# Reshaping a nanobody against an ASCH domain-containing protein

A cysteine sits in a surface loop of the target, an ASCH domain-containing protein. Around it lie tyrosines, acidic side chains and hydrophobic residues, which together form the site for a nanobody binder.

Target sequence: MEKDVLTLHLAEPWYSMIVSAEKMEEYREIKPHWIKRLTTNCEVPYDVAAETHYGEVLYRPYTQVLFVKGYPKGNKPSVEKKIVDITIGKPKKGLCPKEFLNKEYFIIKFK

Starting nanobody: DVQLVESGGGLVQPGGSLRLSCAASESILRFNSMAWYRQGPGEQRELVAVISLGDITKYADSVKGRFTISRDNAKNMVYLLMSNLRPEDTAVYYCNRGRREPWGQGTQVTVSS

This is the structural model for those sequences.
């Protein structure tokens, strides 16, 4: 399978927690930008003949996620992780800002 | 195990309007498409309207320009605003995430003088 990398920027403390493996998932809002970047079938015309998949969200086949720390001048710190799953659900306490709790997000799970 | 409960049906005169509601037991953000179907007496269930997670909509030709599907993700609701109703719109209306069993109870819409 060919390598396909999702590049995400994020700030502290989340970046360092990913580096330390304290955090093994990352969250993005379910809004047009992320629907376009993460899914294949949510902004295309409905195909009645292909009913078997229209009820499910289908994700782009990313294999890795590259986390880039903020916007420092010069070389930017980064860490690459293998994507295990992309899904929709609620963020975990301690792994996101508290205002994210009790809302649905795209969840990128990695190892 | 998502449950979908339809409501808002009733008896209405030709030319009238109704708004149907579909309440989901889980977040509707977990599904790509939500749709309304209808089944008239002695008829097969037909697709009326569909809306995707990305807000792409499609309508049956018989309802274009008269019906509007929408969703409220915060309330886990899908709506069908029906305007300029005709007797041939008389049916039980169902919401679903595709043609997935089991169907809900539906909500009856009757358009009659």
């Amino acid at each position: 399978m060919e390598k396909d990398v999702l590049t995400l920027h994020l700030a502290e403390p989340w970046y360092s927690m990913i580096v330390s493996a304290e955090k093994m998932e990352e969250y993005r809002e379910i809004k047009p930008h992320w629907i376009k970047r993460l899914t294949t079938n949510c902004e295309v015309p409905y195909d009645v003949a292909a009913e078997t998949h229209y009820g499910e969200v289908l994700y782009r086949p990313y294999t890795q996620v590259l986390f880039v720390k903020g916007y420092p001048k010069g070389n930017k710190p980064s860490v690459e992780k293998k994507i295990v799953d992309i899904t929709i659900g609620k963020p975990k306490k301690g792994l996101c800002p508290k205002e994210f709790l009790n809302k649905e997000y795209f969840i990128i799970k990695f190892k | 195990d998502v449950q979908l409960v339809e409501s808002g049906g009733g008896l209405v005169q030709p030319g009238g309007s109704l708004r149907l509601s579909c309440a989901a037991s889980e977040s509707i953000l977990r599904f790509n498409s939500m749709a309304w179907y209808r089944q008239g007496p002695g008829e097969q269930r037909e697709l009326v309207a569909v809306i995707s997670l990305g807000d792409i909509t499609k309508y049956a030709d018989s309802v274009k320009g008269r019906f509007t599907i929408s969703r409220d993700n915060a309330k886990n609701m899908v709506y069908l605003l029906m305007s300029n109703l005709r007797p041939e719109d008389t049916a039980v209306y169902y919401c679903n995430r595709g043609r997935r069993e089991p169907w809900g109870q539906g909500t009856q819409v009757t358009v009659s003088s």

Every structure and binding effect described here is computed, and none is measured. Residues are numbered sequentially along each chain, without an antibody numbering scheme. Each mutant carries two replacements in the nanobody and is compared with the template, the best design up to that point.

## 1. Positions 32 and 98

With p.Asn32Trp/p.Gly98Val, computed binding goes down sharply. Asn32 in CDR1 hydrogen-bonds to the backbone of target Asn41 and lies against target Cys42, while Gly98 in CDR3 only grazes target Tyr54. Tryptophan removes the amide and adds bulk, which may crowd the loop. The mutant has no reliable pose, however, so its contacts are unknown.

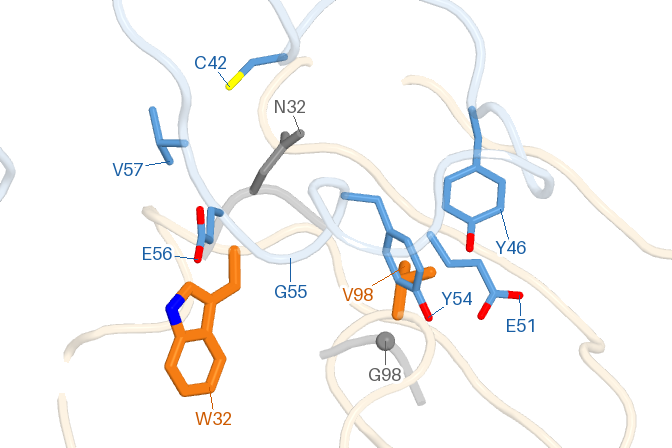
Replacements p.Asn32Trp/p.Gly98Val are overlaid on the template pose, with old side chains gray, new ones orange and target residues, including Cys42 and Tyr54, blue. In every panel, a dashed line is a polar contact in that particular model; some don't hold up in repeat predictions, and the text doesn't count them.

## 2. Positions 50 and 54

The mutant p.Val50Tyr/p.Gly54Phe ranks far worse. In the template's CDR2, Val50 rests on target Tyr46, and Gly54 forms a main-chain hydrogen bond with target Cys42. Such a close approach may leave little room for aromatic rings, and no dependable complex emerges.

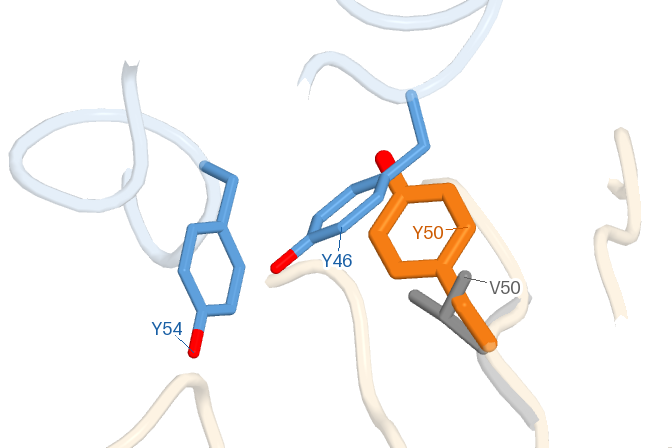
Replacement p.Val50Tyr is overlaid on the template pose beside target Tyr46 and Tyr54.

## 3. Positions 53 and 98

Predicted affinity decreases greatly with p.Leu53Lys/p.Gly98Trp. Leu53 in CDR2 normally covers target Ile30 and Cys42, a nonpolar patch that probably suits a charged lysine poorly. Tryptophan also puts a large ring where Gly98 skims the target. Either could explain why the mutant cannot be placed confidently.

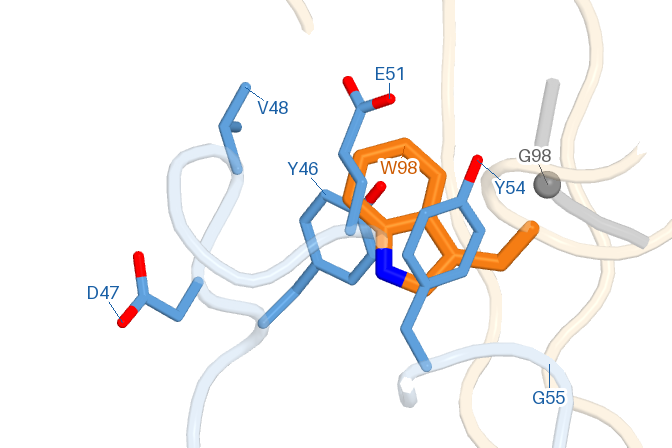
Replacement p.Gly98Trp is overlaid on the template pose near target Tyr46, Glu51 and Tyr54.

## 4. Positions 31 and 98

The pair p.Phe31His/p.Gly98Phe is expected to reduce affinity severely. Phe31 in CDR1 only brushes target Gly55 and Val57, and Gly98 makes similarly little contact, yet the pose becomes uncertain. The old contacts explain little, although a ring at 98 may be too large.

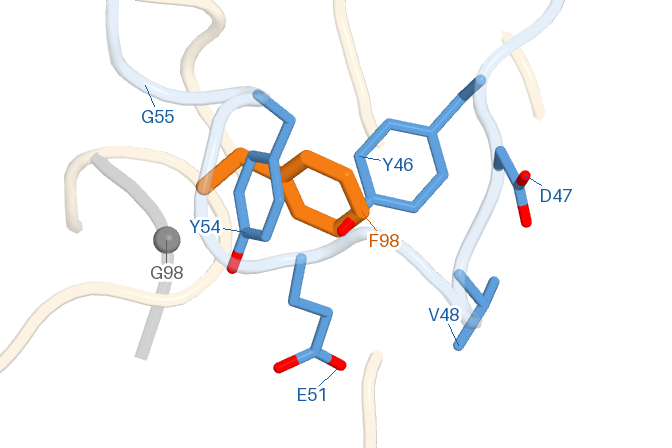
Replacement p.Gly98Phe is overlaid on the template pose near target Tyr46, Glu51 and Tyr54.

## 5. Positions 30 and 54

For p.Arg30Asn/p.Gly54Ile, computed binding goes down steeply. Arg30 in CDR1 lightly touches target Val57, Ile88, Gly89 and Glu104. Branched isoleucine may obstruct the backbone approach that Gly54 makes to target Cys42, but without a trustworthy pose the two effects cannot be separated.

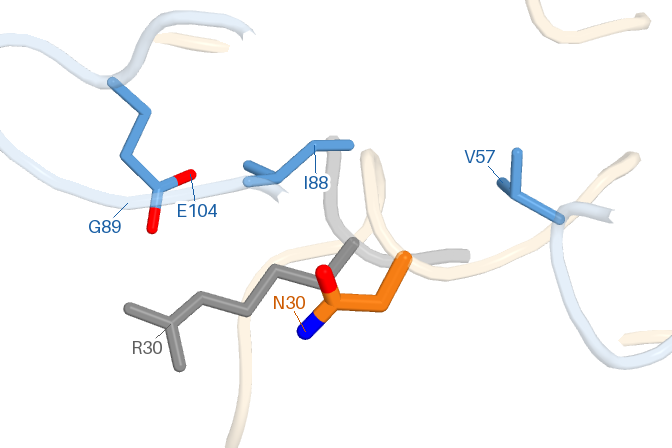
Replacement p.Arg30Asn is shown with target Val57, Ile88, Gly89 and Glu104.

## 6. Positions 55 and 98

With p.Asp55Gly/p.Gly98Pro, predicted affinity increases. Position 55 in CDR2 keeps its faint contact with target Cys42, while Pro98 now packs against target Tyr46. Proline offers a compact nonpolar surface and may stiffen CDR3. Removing aspartate could also help near target Glu43. Both replacements enter the template.

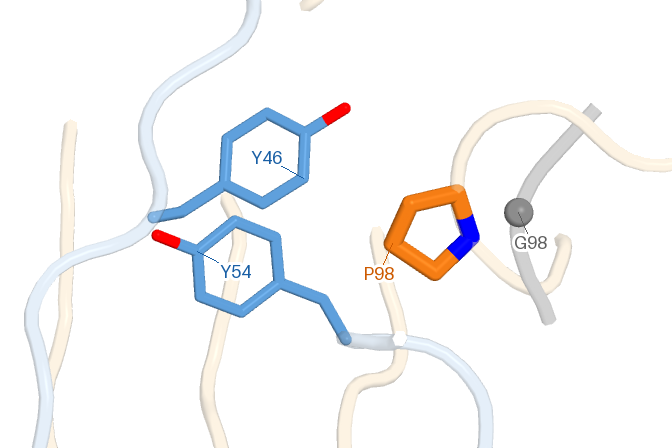
Replacement p.Gly98Pro is shown with target Tyr46 and Tyr54.

## 7. Positions 52 and 56

The mutant p.Ser52Ala/p.Ile56Glu ranks much worse. Within CDR2, Ser52 hydrogen-bonds to the backbone of target Cys42, and Ile56 leans on target Glu43. Alanine gives up the hydroxyl and offers little packing in return, while glutamate may repel its acidic neighbor. No convincing pose remains.

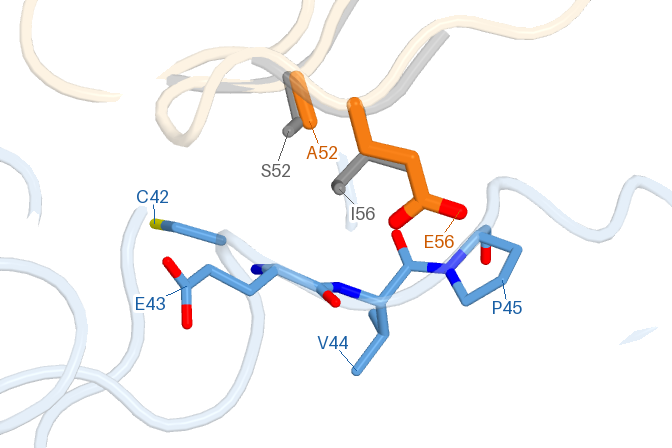
Replacements p.Ser52Ala/p.Ile56Glu are overlaid on the template pose along target Cys42, Glu43, Val44 and Pro45.

## 8. Positions 33 and 99

Computed binding goes down with p.Ser33Leu/p.Arg99Tyr. In CDR1, Leu33 loses serine's hydrogen bonding to target Tyr54, instead bonding through its backbone to target Gly55 and touching target Tyr46, Ala49 and Ala50. In CDR3, Tyr99 trades a salt bridge with target Glu51 for packing on target Ala50 and Tyr54. New salt bridges to target Glu56 and Glu104 form elsewhere, but apparently do not compensate.

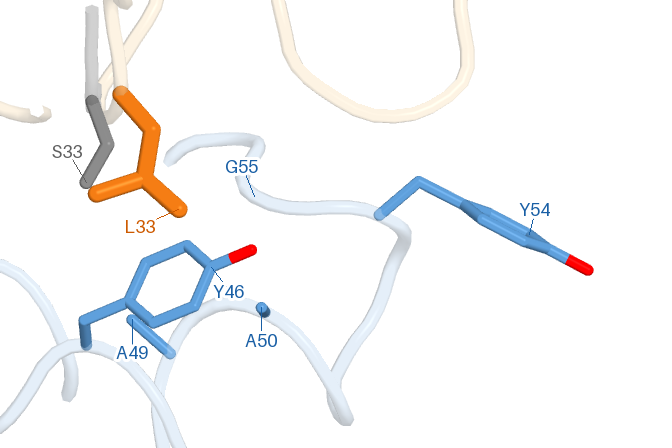
Replacement p.Ser33Leu is shown with target Tyr46, Ala49, Ala50, Tyr54 and Gly55.

## 9. Positions 32 and 53

The combination p.Asn32Gly/p.Leu53Phe is expected to reduce affinity greatly, and its pose is unresolved. Glycine lacks the side chain with which Asn32 engages target Asn41, Cys42 and Val57. Phenylalanine stays hydrophobic, but may fit target Ile30 and Cys42 less well than leucine does.

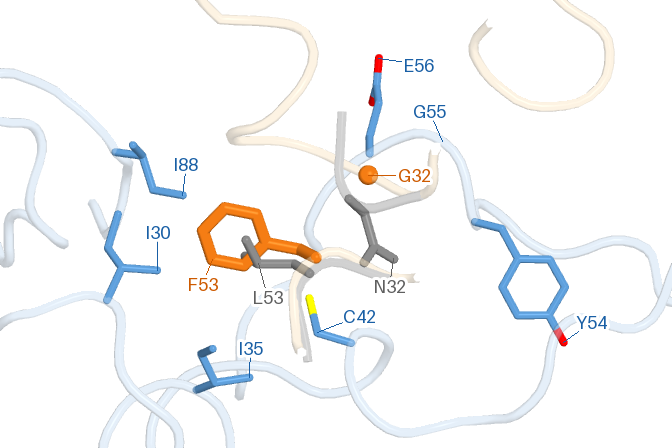
Replacements p.Asn32Gly/p.Leu53Phe are overlaid on the template pose near target Ile30, Cys42 and Tyr54.

## 10. Positions 30 and 98

Predicted affinity decreases with p.Arg30Lys/p.Pro98Ala. Arg30 packs against target Ile88 in the template, whereas lysine hardly reaches it. Ala98 contacts target Glu51 in place of Tyr46, and the whole pose shifts. Keeping a positive charge at 30 and a small side chain at 98 seems insufficient.

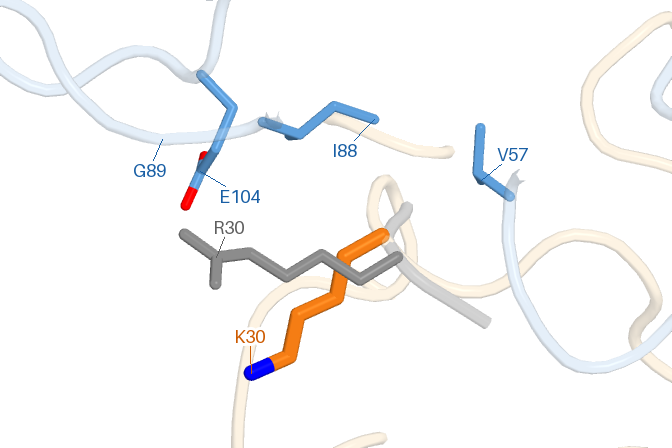
Replacement p.Arg30Lys is shown with target Val57, Ile88, Gly89 and Glu104.

## 11. Positions 33 and 52

The mutant p.Ser33Ala/p.Ser52Leu ranks better. Ala33 keeps both the packing and the main-chain hydrogen bond with target Tyr54. Leu52 exchanges serine's hydrogen bond for contact with target Cys42, Tyr46 and Tyr54, plausibly filling a hydrophobic recess. Binder Ile56 and Lys58 gain contact with target Val44 and Val48, respectively, although Arg99 loses its salt bridge to target Glu51. This mutant becomes the template.

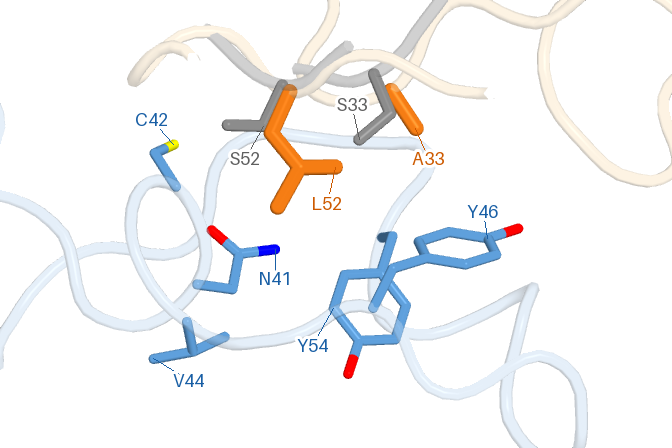
Replacements p.Ser33Ala/p.Ser52Leu are shown with target Cys42, Tyr46 and Tyr54.

## 12. Positions 32 and 53

With p.Asn32Met/p.Leu53Phe, computed binding goes down drastically. Asn32 now hydrogen-bonds to the backbones of target Asn41 and Tyr54, a role that methionine's side chain cannot fill. Phenylalanine again displaces leucine from target Ile30 and Cys42. The mutant lacks a reliable pose, and either change may be responsible.

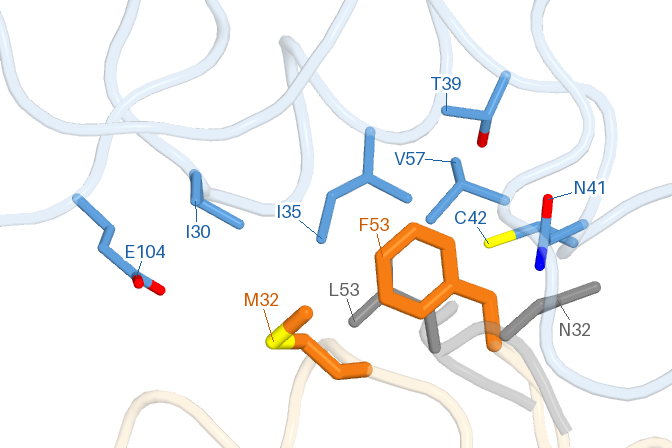
Replacements p.Asn32Met/p.Leu53Phe are shown with target Ile30, Ile35, Asn41 and Cys42.

## 13. Positions 31 and 101

The pair p.Phe31Met/p.Glu101Asp is expected to enhance affinity. Met31 just grazes target Gly55, and position 101 in CDR3 has no lasting target contact before or after. Nearby, Asn32 gains packing on target Glu56 but loses a main-chain hydrogen bond to target Gly55. These contacts do not explain the gain. Both replacements are carried forward.

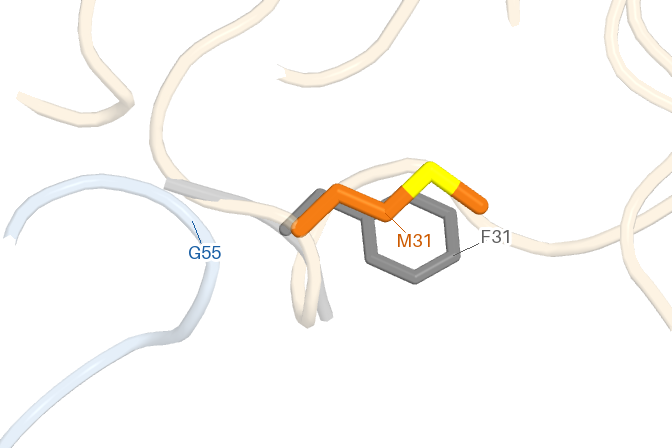
Replacement p.Phe31Met is shown beside target Gly55.

## 14. Positions 52 and 53

Predicted affinity decreases sharply for p.Leu52Ile/p.Leu53Trp, with no credible pose. The two leucines flank target Cys42, one reaching target Tyr46 and Tyr54, the other target Ile30. Isoleucine branches closer to the backbone and tryptophan is much larger, so shape probably matters as well as hydrophobicity.

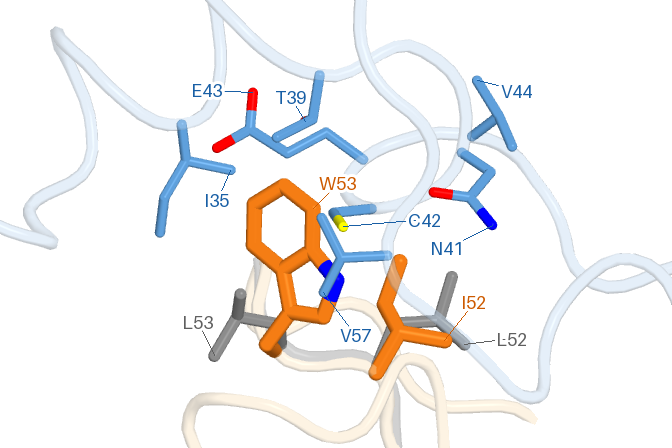
Replacements p.Leu52Ile/p.Leu53Trp are overlaid on the template pose near target Ile35, Asn41, Cys42 and Val44.

## 15. Positions 29 and 99

The mutant p.Leu29Lys/p.Arg99Gln ranks far worse. Leu29 in CDR1 lies against target Ile30 and Glu104, but lysine retains only Ile30, despite its complementary charge to the glutamate. Gln99 still touches target Glu51, now without a positive charge. Binder Leu52 and Lys58 lose target Tyr46 and Val48, respectively, suggesting a wider loosening.

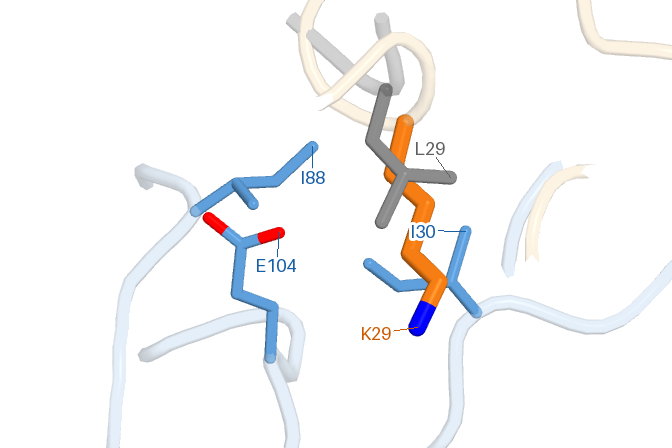
Replacement p.Leu29Lys is shown with target Ile30, Ile88 and Glu104.

## 16. Positions 32 and 54

For p.Asn32Asp/p.Gly54Gln, computed binding goes down heavily, and the pose is indeterminate. Aspartate resembles asparagine in shape, but its side chain cannot donate hydrogen bonds to the target backbone and brings negative charge near target Glu56. Glutamine may also crowd the meeting of Gly54 with target Cys42.

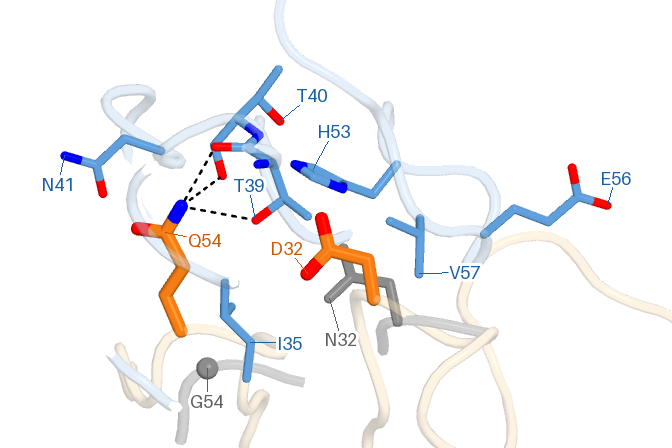
Replacements p.Asn32Asp/p.Gly54Gln are shown with target Asn41, Glu56 and Val57.

## 17. Positions 29 and 56

The combination p.Leu29His/p.Ile56Trp is expected to reduce affinity markedly. His29 preserves leucine's contacts and adds a hydrogen bond to target Glu104, and binder Arg100 gains a salt bridge with target Glu56. However, Trp56 leaves target Glu43 and Val44 for Pro45, while binder Leu52 and Lys58 both lose target Tyr46. The lost packing plausibly outweighs the polar gains.

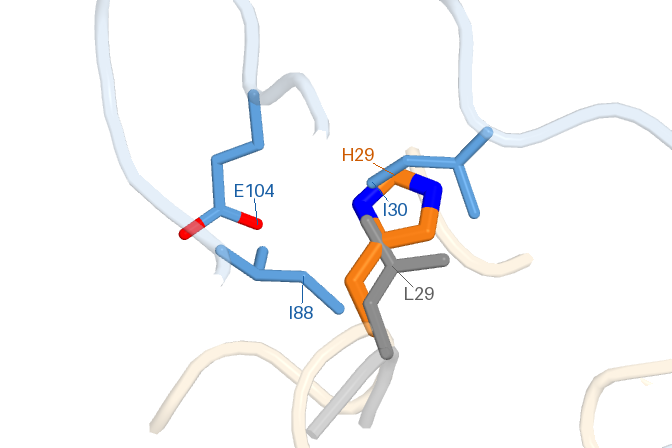
Replacement p.Leu29His is shown with target Ile30, Ile88 and Glu104.

## 18. Positions 56 and 58

With p.Ile56Asp/p.Lys58Glu, predicted affinity decreases greatly. Asp56 keeps target Val44 but loses Glu43. Glu58 leaves target Val48, contacts target Val44 through Tyr46, and hydrogen-bonds to that tyrosine's backbone. Leu52 slides from target Tyr54 toward Glu43 and Val44, and Gly54 loses its bond to target Cys42. Added negative charge beside an acidic loop may drive this rearrangement.

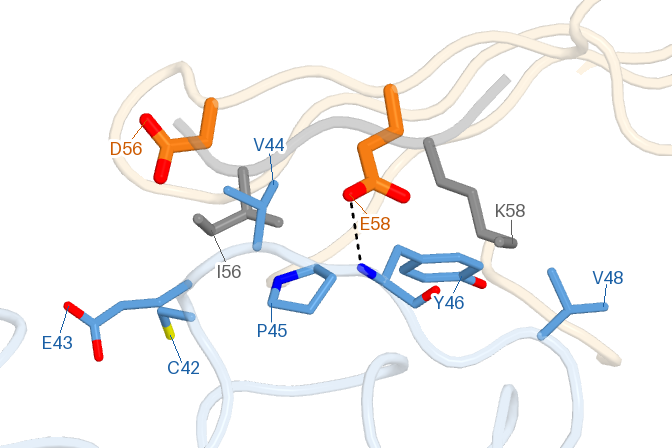
Replacements p.Ile56Asp/p.Lys58Glu are shown along the target loop from Cys42 to Val48.

## What the predictions favor

The best design is mutant 13, which carries p.Phe31Met/p.Ser33Ala/p.Ser52Leu/p.Asp55Gly/p.Gly98Pro/p.Glu101Asp. It ranks far better than the starting nanobody, and its predicted interface is moderately confident.

Final nanobody: DVQLVESGGGLVQPGGSLRLSCAASESILRMNAMAWYRQGPGEQRELVAVILLGGITKYADSVKGRFTISRDNAKNMVYLLMSNLRPEDTAVYYCNRPRRDPWGQGTQVTVSS

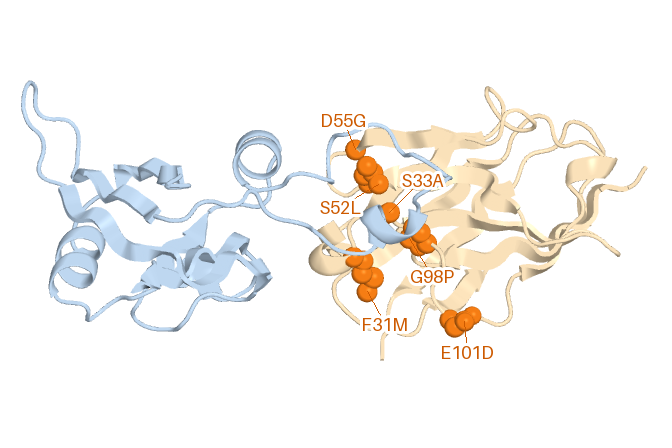
The final complex shows the target in pale blue, the binder in pale orange and the side chains that differ from the start as orange spheres.

Because replacements come in pairs, preferences at single positions remain inferences. The predictions favor a binder that holds the target's Cys42 loop with an amide at Asn32, a close backbone approach at Gly54, and leucines at 52 and 53. Leu52 also reaches target Tyr46 and Tyr54, while small Ala33 sits against the latter.

Around this center, they favor aliphatic Leu29 against target Ile30, Ile56 against target Val44, and compact Pro98, which finally rests on target Glu51 and Gly55. Long basic side chains suit the edges, with Arg30 at target Thr87 and Ile88, Lys58 at target Tyr46 and Val48, and Arg99 at target Glu51.

The changes to avoid are replacing Asn32 or Gly54, placing aromatic rings at 53, 56 or 98, and adding acids at 56 or 58. Extra hydrogen bonds or salt bridges do not appear to make up for disturbed packing around target Cys42, Tyr46 and Tyr54.